Fitting a minibinder to a greasy surface on SFH5

How can a small, soluble protein cover a surface rich in aromatic and aliphatic side chains? Such groups offer plenty to bury but few polar landmarks to fix a partner's orientation. This is the problem posed by a site on the CRAL-TRIO domain of the Candida glabrata phosphatidylinositol transfer protein SFH5. Nothing here has been assayed: all structures and effects on binding are a model's predictions.

Target sequence: HNKELEDVGILTWYPEEEPNKRVVTWNLYGKLVKKKELFKDVQKFLRYRIGLMEKGIQLLNFQDEENCYMTQVHDYKTVSVWRMDSDMKSCVKEVINTFQTYYPELLYAKYFVNVPSVFAWAYDIIKTFVDENTRKKFVVLNDGKKLGKYLKQCPGDQFGGSSKSTI

Starting binder, 67 residues: PPSAIDRLVALLRTLPRYFPGDGFYREIRALLRRAERFSRRSRRLGRRAVEEFASRIANELARAFLF

Computed backbone of the complex, before any changes:
């Protein structure tokens, strides 16, 4: 059901946020992992994610260096990353492969929030092996309310920004 | 002094203690086997080649964690 994917694939626009952090896509995995049937149809999942990406692109302006990239937030509240089954992993990998093929270089930053402490610790080690540009683009936060330090206008109650909205 | 790949092998050996009995666990063990095979061959390779392989494995590990 596309309705169930709408709970995790949210697009928001913050025109007064810092450059290239204004068009934000959100992936709320705590809701998504409860709906396992969605991952059995990879093509339907992919078409939904492409649709979300295309809507985000319509908010960009490639002639404006401050508004030519998107930012992604991945929220793992209530989810153990190691409990993702193979169907879910396959869908996510197919989306990543497709986006690398058709939407290269649209990513300004990717924030992983509410990640268990052991994964944050592991990523602190992993990032010592990757280059500086990769480290700048991928930020891991155990406490999701610290996201407001990076996306100042994100929802306050959920993520520590200044907005009163919820997503 | 441990090489980049030896440090990565040490990390991969540690992670399964926190992820028992899951498909994620199998992915970590698959990466560990590749890293161990490379580590045994790496004695004759330059630092850059070893770091490039370790970076490739680390990127795959990061992708397995974070989606």
């Amino acid at each position: 059901h596309n309705k169930e994917l709408e709970d995790v694939g949210i697009l928001t626009w913050y025109p007064e946020e810092e450059p290239n952090k204004r068009v934000v896509t959100w992936n709320l995995y705590g809701k998504l992992v409860k709906k396992k049937e969605l991952f059995k149809d990879v093509q339907k999942f992919l078409r939904y994610r492409i649709g979300l990406m295309e809507k985000g692109i319509q908010l960009l302006n490639f002639q404006d260096e401050e508004n030519c990239y998107m930012t992604q937030v991945h929220d793992y509240k209530t989810v153990s990353v190691w409990r993702m089954d193979s169907d879910m992993k396959s869908c996510v990998k197919e989306v990543i492969n497709t986006f690398q093929t058709y939407y290269p270089e649209l990513l300004y930053a990717k924030y992983f929030v509410n990640v268990p402490s052991v994964f944050a610790w592991a990523y602190d080690i992993i990032k010592t092996f990757v280059d500086e540009n990769t480290r700048k683009k991928f930020v891991v936060l155990n406490d999701g309310k610290k996201l407001g330090k990076y996306l100042k206008q994100c929802p306050g109650d959920q993520f520590g920004g200044s907005s009163k909205s919820t997503i | 002094p441990p090489s980049a790949i030896d440090r990565l092998v040490a990390l991969l050996r540690t992670l399964p203690r926190y992820f028992p009995g899951d498909g994620f666990y199998r992915e970590i063990r698959a990466l560990l086997r590749r890293a161990e095979r490379f580590s045994r061959r790496s004695r004759r390779l330059g630092r850059r080649a070893v770091e490039e392989f370790a970076s490739r494995i680390a990127n795959e590990l990061a992708r397995a964690f974070l989606f």

Each variant is compared with the parent, the best design so far.

The starting binder has no reliably modelled position on the target, so its contacts are unknown. What follows from L11F and Y18R in helix 1, S39Q in helix 2 and F65L in helix 3? Together they are expected to help greatly, and this variant becomes the parent. Phe11 lies against the target's Trp121, Ala122, Ile125 and Ile126, Arg18 meets target Trp121, and Leu65 meets target Phe119, while Gln39 makes no lasting contact. Covering this hydrophobic helix probably settles the binder, though no single substitution can be credited.

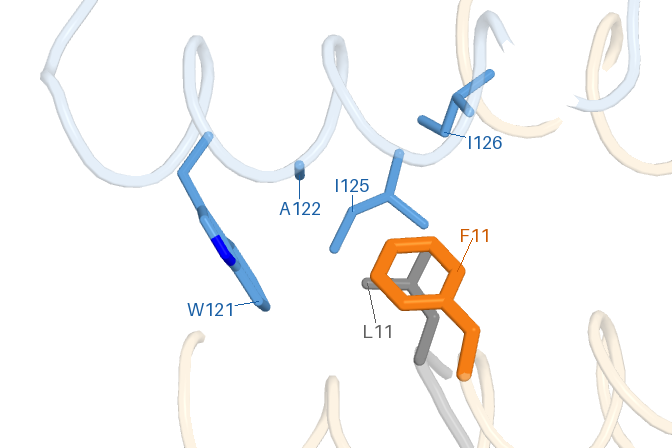
L11F is shown with target Trp121, Ala122, Ile125 and Ile126, the old side chain gray, the new orange and the target's residues blue. These views use one predicted model apiece and draw its polar contacts as dashes; the discussion ignores those that don't recur across predictions.

Ala62 in binder helix 3 rests on target Tyr123. How does A62V fare? It is expected to hurt, with some doubt, and the parent stays. Valine keeps that contact, but binder Ser55 and Ala58 lose target Phe129, suggesting that the added bulk nudges the helix.

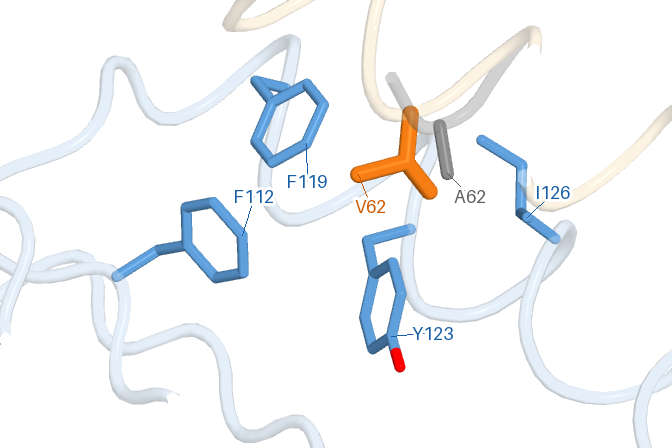
A62V is shown with target Phe112, Phe119, Tyr123 and Ile126.

Binder Ala64 has no regular partner, while Leu66, in the tail after helix 3, touches target Phe112, Val115 and Tyr123. What do A64E and L66F do? They are expected to help, and both are carried forward. Phe66 keeps leucine's partners and adds target Phe119, Phe138 and Val140, whereas Glu64 only grazes target Lys89 and Lys93. The ring plausibly fills an aromatic pocket more fully, although neither substitution is tested alone.

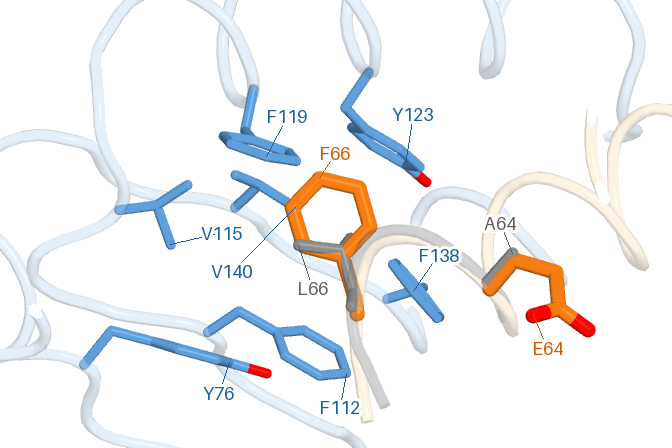
L66F and A64E are shown with target residues including Phe112, Phe119, Tyr123 and Phe138.

Binder Ala4 brushes target Phe129, Ser55 hydrogen-bonds to that residue's backbone, and Glu27 forms a salt bridge with target Lys89. The terminal Phe67 touches target Tyr29, Met84 and Val92, its backbone hydrogen-bonding to Tyr29 and Tyr76. What about A4P, E27I, S55A and F67H? The set is expected to hurt badly and is dropped. No dependable placement remains, so contacts cannot explain why; proline may disturb helix 1, or histidine may suit the greasy surroundings poorly.

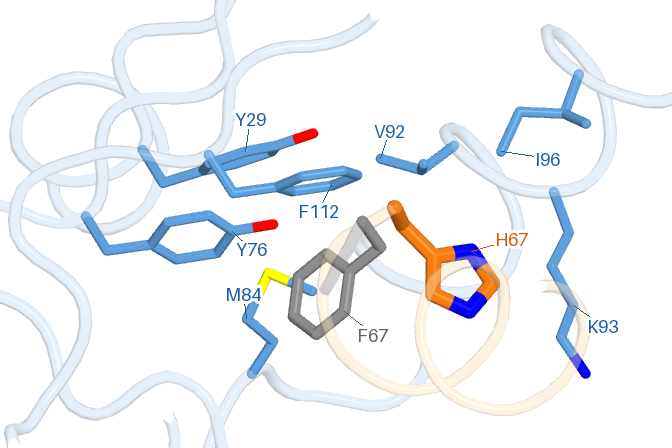
F67H is shown with target residues including Tyr29, Tyr76, Met84 and Val92.

Suppose E27I and S55A come instead with I28V and A62Q, where binder Ile28 has no steady contact and Ala62 now adjoins target Phe138? This too is expected to hurt badly. Residues 27 and 28 make no lasting contact, and Ala55 only faint ones. Gln62 hydrogen-bonds to target Lys110 and Tyr123, but the binder shifts, separating its Leu61 from target Ile126 and its Phe66 from target Phe119. Crowding at 62 would fit both this result and A62V.

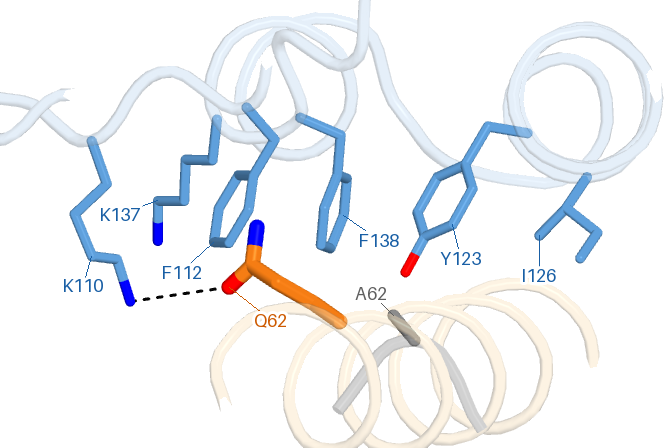
A62Q is shown with target residues including Lys110, Phe112, Tyr123 and Phe138.

What if S55V alone replaces the serine bonded to target Phe129's backbone? It is expected to hurt severely. Valine hardly reaches Phe129, and the binder's tail loses its contact with target Phe138 and Phe67's hydrogen bonds. A branched side chain may sit awkwardly here, with effects passed along helix 3.

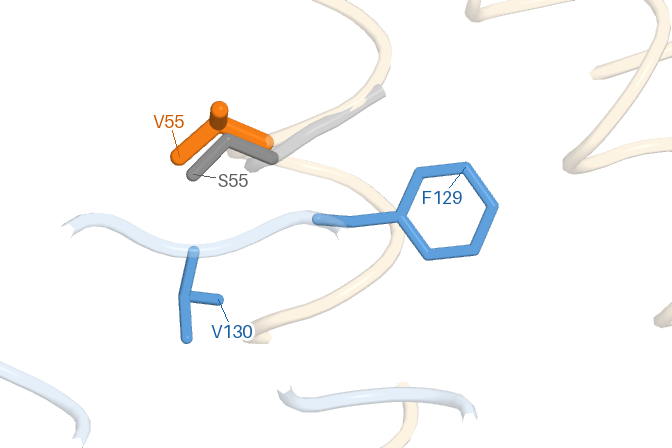
S55V is shown with target Phe129 and Val130.

How does S55A, which removes the same hydroxyl, compare with the parent? It is expected to make little difference and is not kept. Alanine lightly touches target Phe129 and Val130. The hydrogen bond therefore seems dispensable, which points to shape as valine's problem.

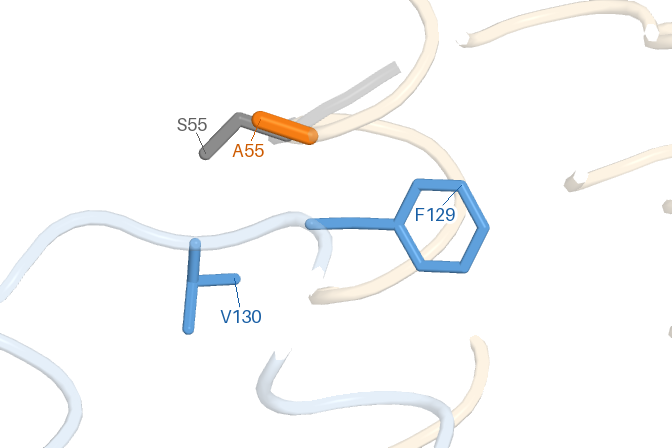
S55A is shown with target Phe129 and Val130.

Binder Ala4 only skims target Phe129. What does A4R bring? Predicted binding stays about level, and the parent stands. Arginine lies on Phe129 and hydrogen-bonds to target Thr128's backbone, but bonds from binder Ser55 to Phe129 and from binder Phe67 to target Tyr29 disappear, perhaps cancelling the gain.

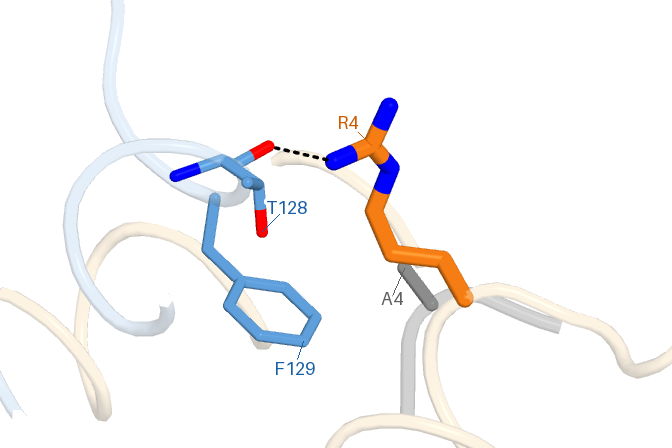
A4R is shown with target Thr128 and Phe129.

Binder Arg7 hydrogen-bonds to target Thr128 and, like Ala58, leans on target Phe129. Phe11 covers the target helix around Ile125, and Phe67 holds the tail by target Met84. What comes of R7S, F11M, A58V and F67Y? They are expected to hurt greatly. The binder has no credible docked position, possibly because several supports change at once, and the blame cannot be divided.

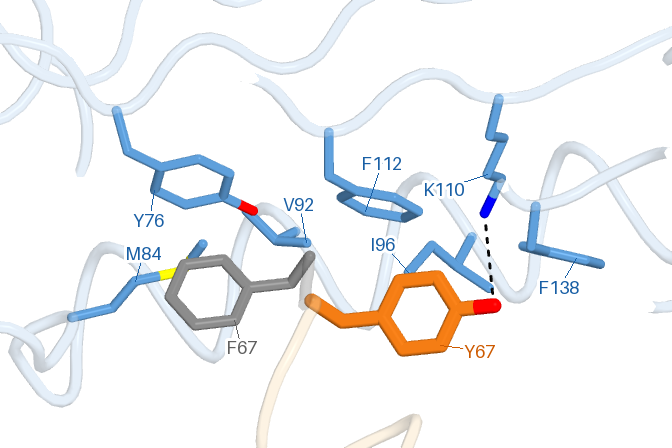
F67Y is shown with target residues including Tyr76, Met84, Val92 and Ile96.

Given binder Phe67's packing and its backbone bonds to target Tyr29 and Tyr76, what does F67P do? It is expected to help slightly and joins the parent. Proline gives up both tyrosines but keeps target Met84 and Val92, while binder Phe19 gains target Trp82. A compact, rigid end may let the rest of the binder sit better.

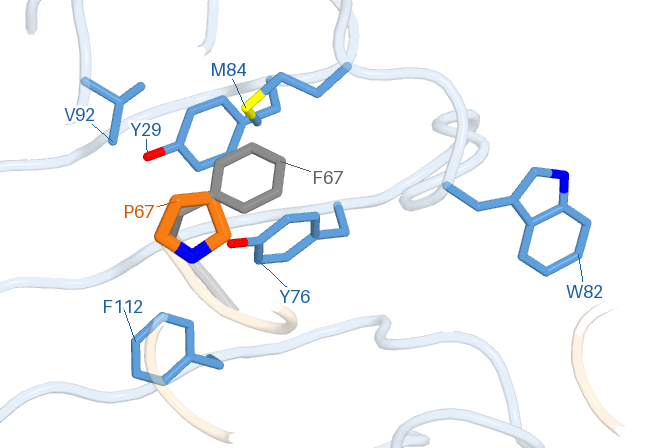
F67P is shown with target residues including Tyr29, Tyr76, Met84 and Val92.

Binder Leu15 and Arg18 touch target Trp121, while Leu8 and, faintly, Ala54 touch target Phe129. How do L8M, L15M, R18I and A54V fare? They are expected neither to help nor to hurt, and are left behind. Met8 and Val54 rest on Phe129 and Ile18 on Trp121, but Met15 loses contact. Gains and losses may balance.

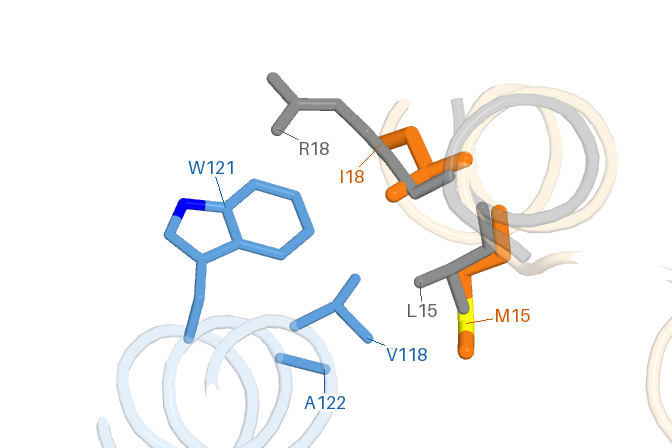
R18I and L15M are shown with target Val118, Trp121 and Ala122.

Binder Ala4 and Arg7 sit by target Phe129, with Arg7 bonded to Thr128; Leu65 touches target Phe119, and Pro67 target Met84 and Val92. What is the effect of A4I, R7W, L65M and P67L? The combination is expected to hurt heavily. Ile4 and Trp7 meet Phe129, Met65 adds target Ala122 and Tyr123, and Leu67 moves to target Lys93 and Ile96, restoring the tyrosine bonds. However, the Thr128 bond goes and binder Leu8 and Leu15 lose their partners, so the larger groups may displace helix 1.

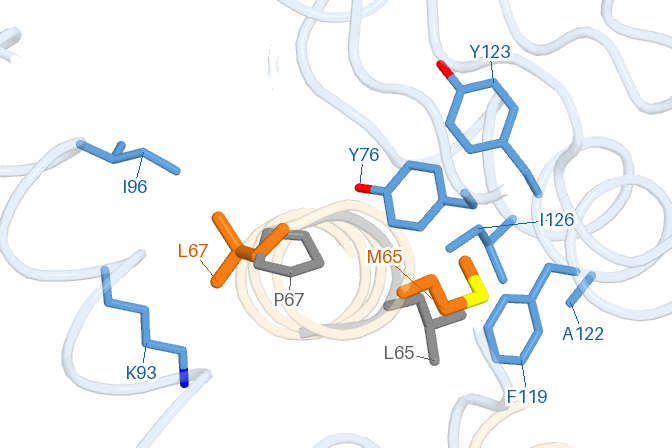
P67L and L65M are shown with target residues including Lys93, Ile96, Phe119 and Tyr123.

With binder Arg18 on target Trp121 and Ser55 bonded to target Phe129, what do R18F and S55V yield? The pair is expected to hurt. Phe18 adds target Val118, but Val55 scarcely meets Phe129, and the binder's loop residues Phe19 and Phe24 lose contacts. Valine is the likelier cause, given its result alone.

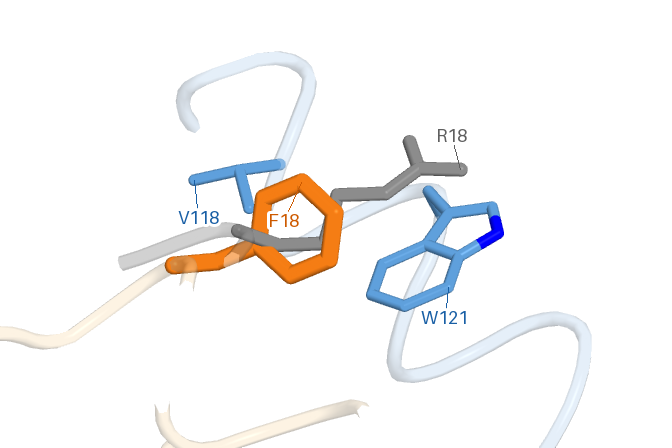
R18F is shown with target Val118 and Trp121.

In binder helix 3, Ala49 has no lasting contact and Ala54 grazes target Phe129. What about A49E and A54V? Little change is expected, and the parent remains. Glu49 stays free, while Val54 settles on Phe129. New salt bridges to target Arg83 and Lys89 appear elsewhere, perhaps offset by lost packing from the binder's loop.

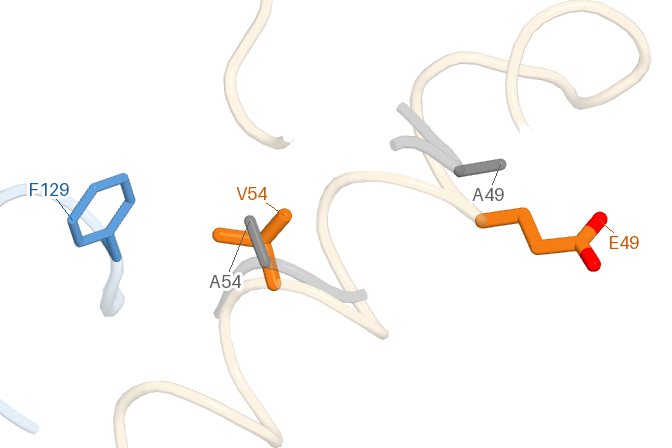
A54V and A49E are shown with target Phe129.

In this parent, neither loop residue Gly23 nor Glu27 in helix 2 holds the target steadily. What happens with G23W and E27D? They are expected to hurt, though not certainly. Trp23 meets target Trp82 and Asp27 pairs with target Lys93, yet binder Phe19 loses Trp82 and Arg7 loses its bond to target Thr128. The new contacts may compete with existing ones.

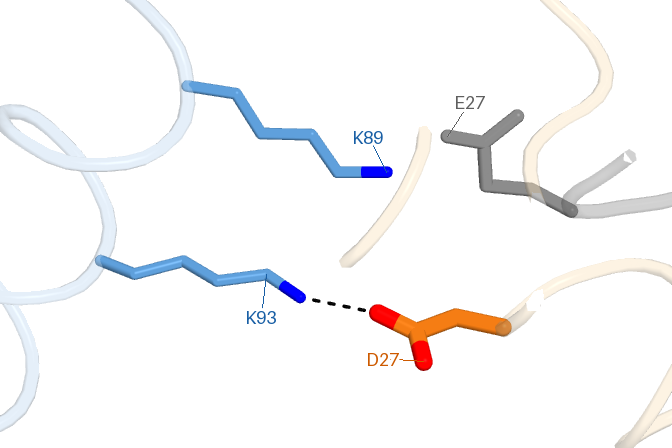
E27D is shown with target Lys89 and Lys93.

Binder Ala4 and Ala54 lie at the edge of target Phe129, Phe11 spans target Trp121 to Ile126, and Phe66 occupies the aromatic pocket. How does moving the rings by A4F, F11V, A54Y and F66V turn out? It is expected to hurt greatly. No trustworthy arrangement emerges, suggesting that peripheral rings cannot replace central ones, although the substitutions are not separated.

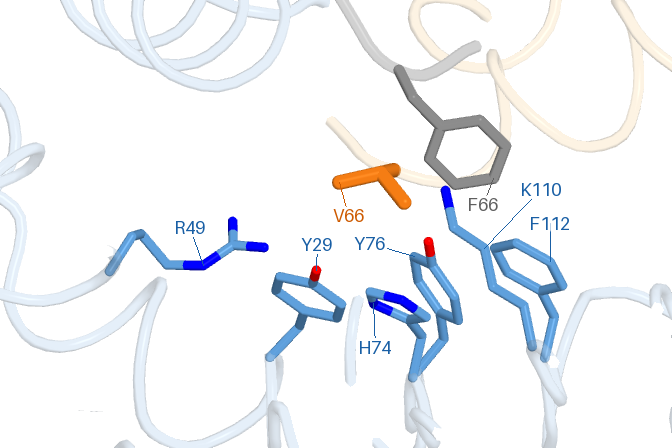
F66V is shown, with the old binder laid onto the new pose, among target residues including Tyr29, His74, Tyr76 and Phe112.

What results from R7D and P67A, when binder Arg7 engages target Thr128 and Phe129, and Pro67 target Met84 and Val92? The variant is expected to hurt and is set aside. Both new residues keep the packing partners, but the Thr128 bond is lost and binder Phe66 leaves target Phe138. Aspartate's short reach or a looser tail could be responsible.

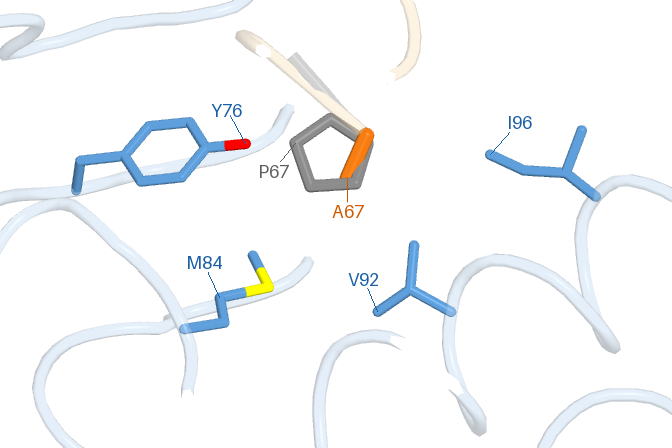
P67A is shown with target Tyr76, Met84, Val92 and Ile96.

The best design overall carries L11F, Y18R, S39Q, A64E, F65L, L66F and F67P. Its interface is confidently modelled, and it is predicted to bind far better than the start.

Final sequence: PPSAIDRLVAFLRTLPRRFPGDGFYREIRALLRRAERFQRRSRRLGRRAVEEFASRIANELARELFP

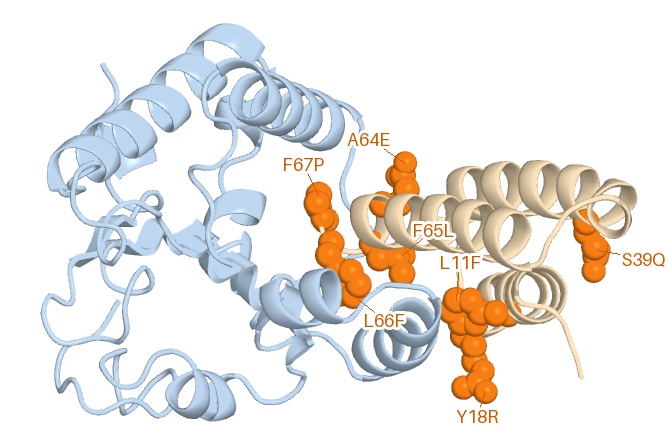
The final complex is shown with the target pale blue, the binder pale orange and side chains that differ from the start as orange spheres.

The predictions favor a binder built around phenylalanine at 11, against the target helix from Trp121 to Ile126, and at 66, among target Phe112, Phe119, Tyr123 and Phe138. Hydrophobic side chains at binder positions 8, 15, 19, 24, 61 and 65 extend that cover. Arginine appears to suit position 7, where it reaches target Thr128, and proline is slightly preferred to phenylalanine at 67. Positions 55 and 62 do best small, with serine or alanine at 55 and alanine at 62. The predictions argue against enlarging those two, shrinking the central rings, or adding peripheral contacts at the cost of existing packing.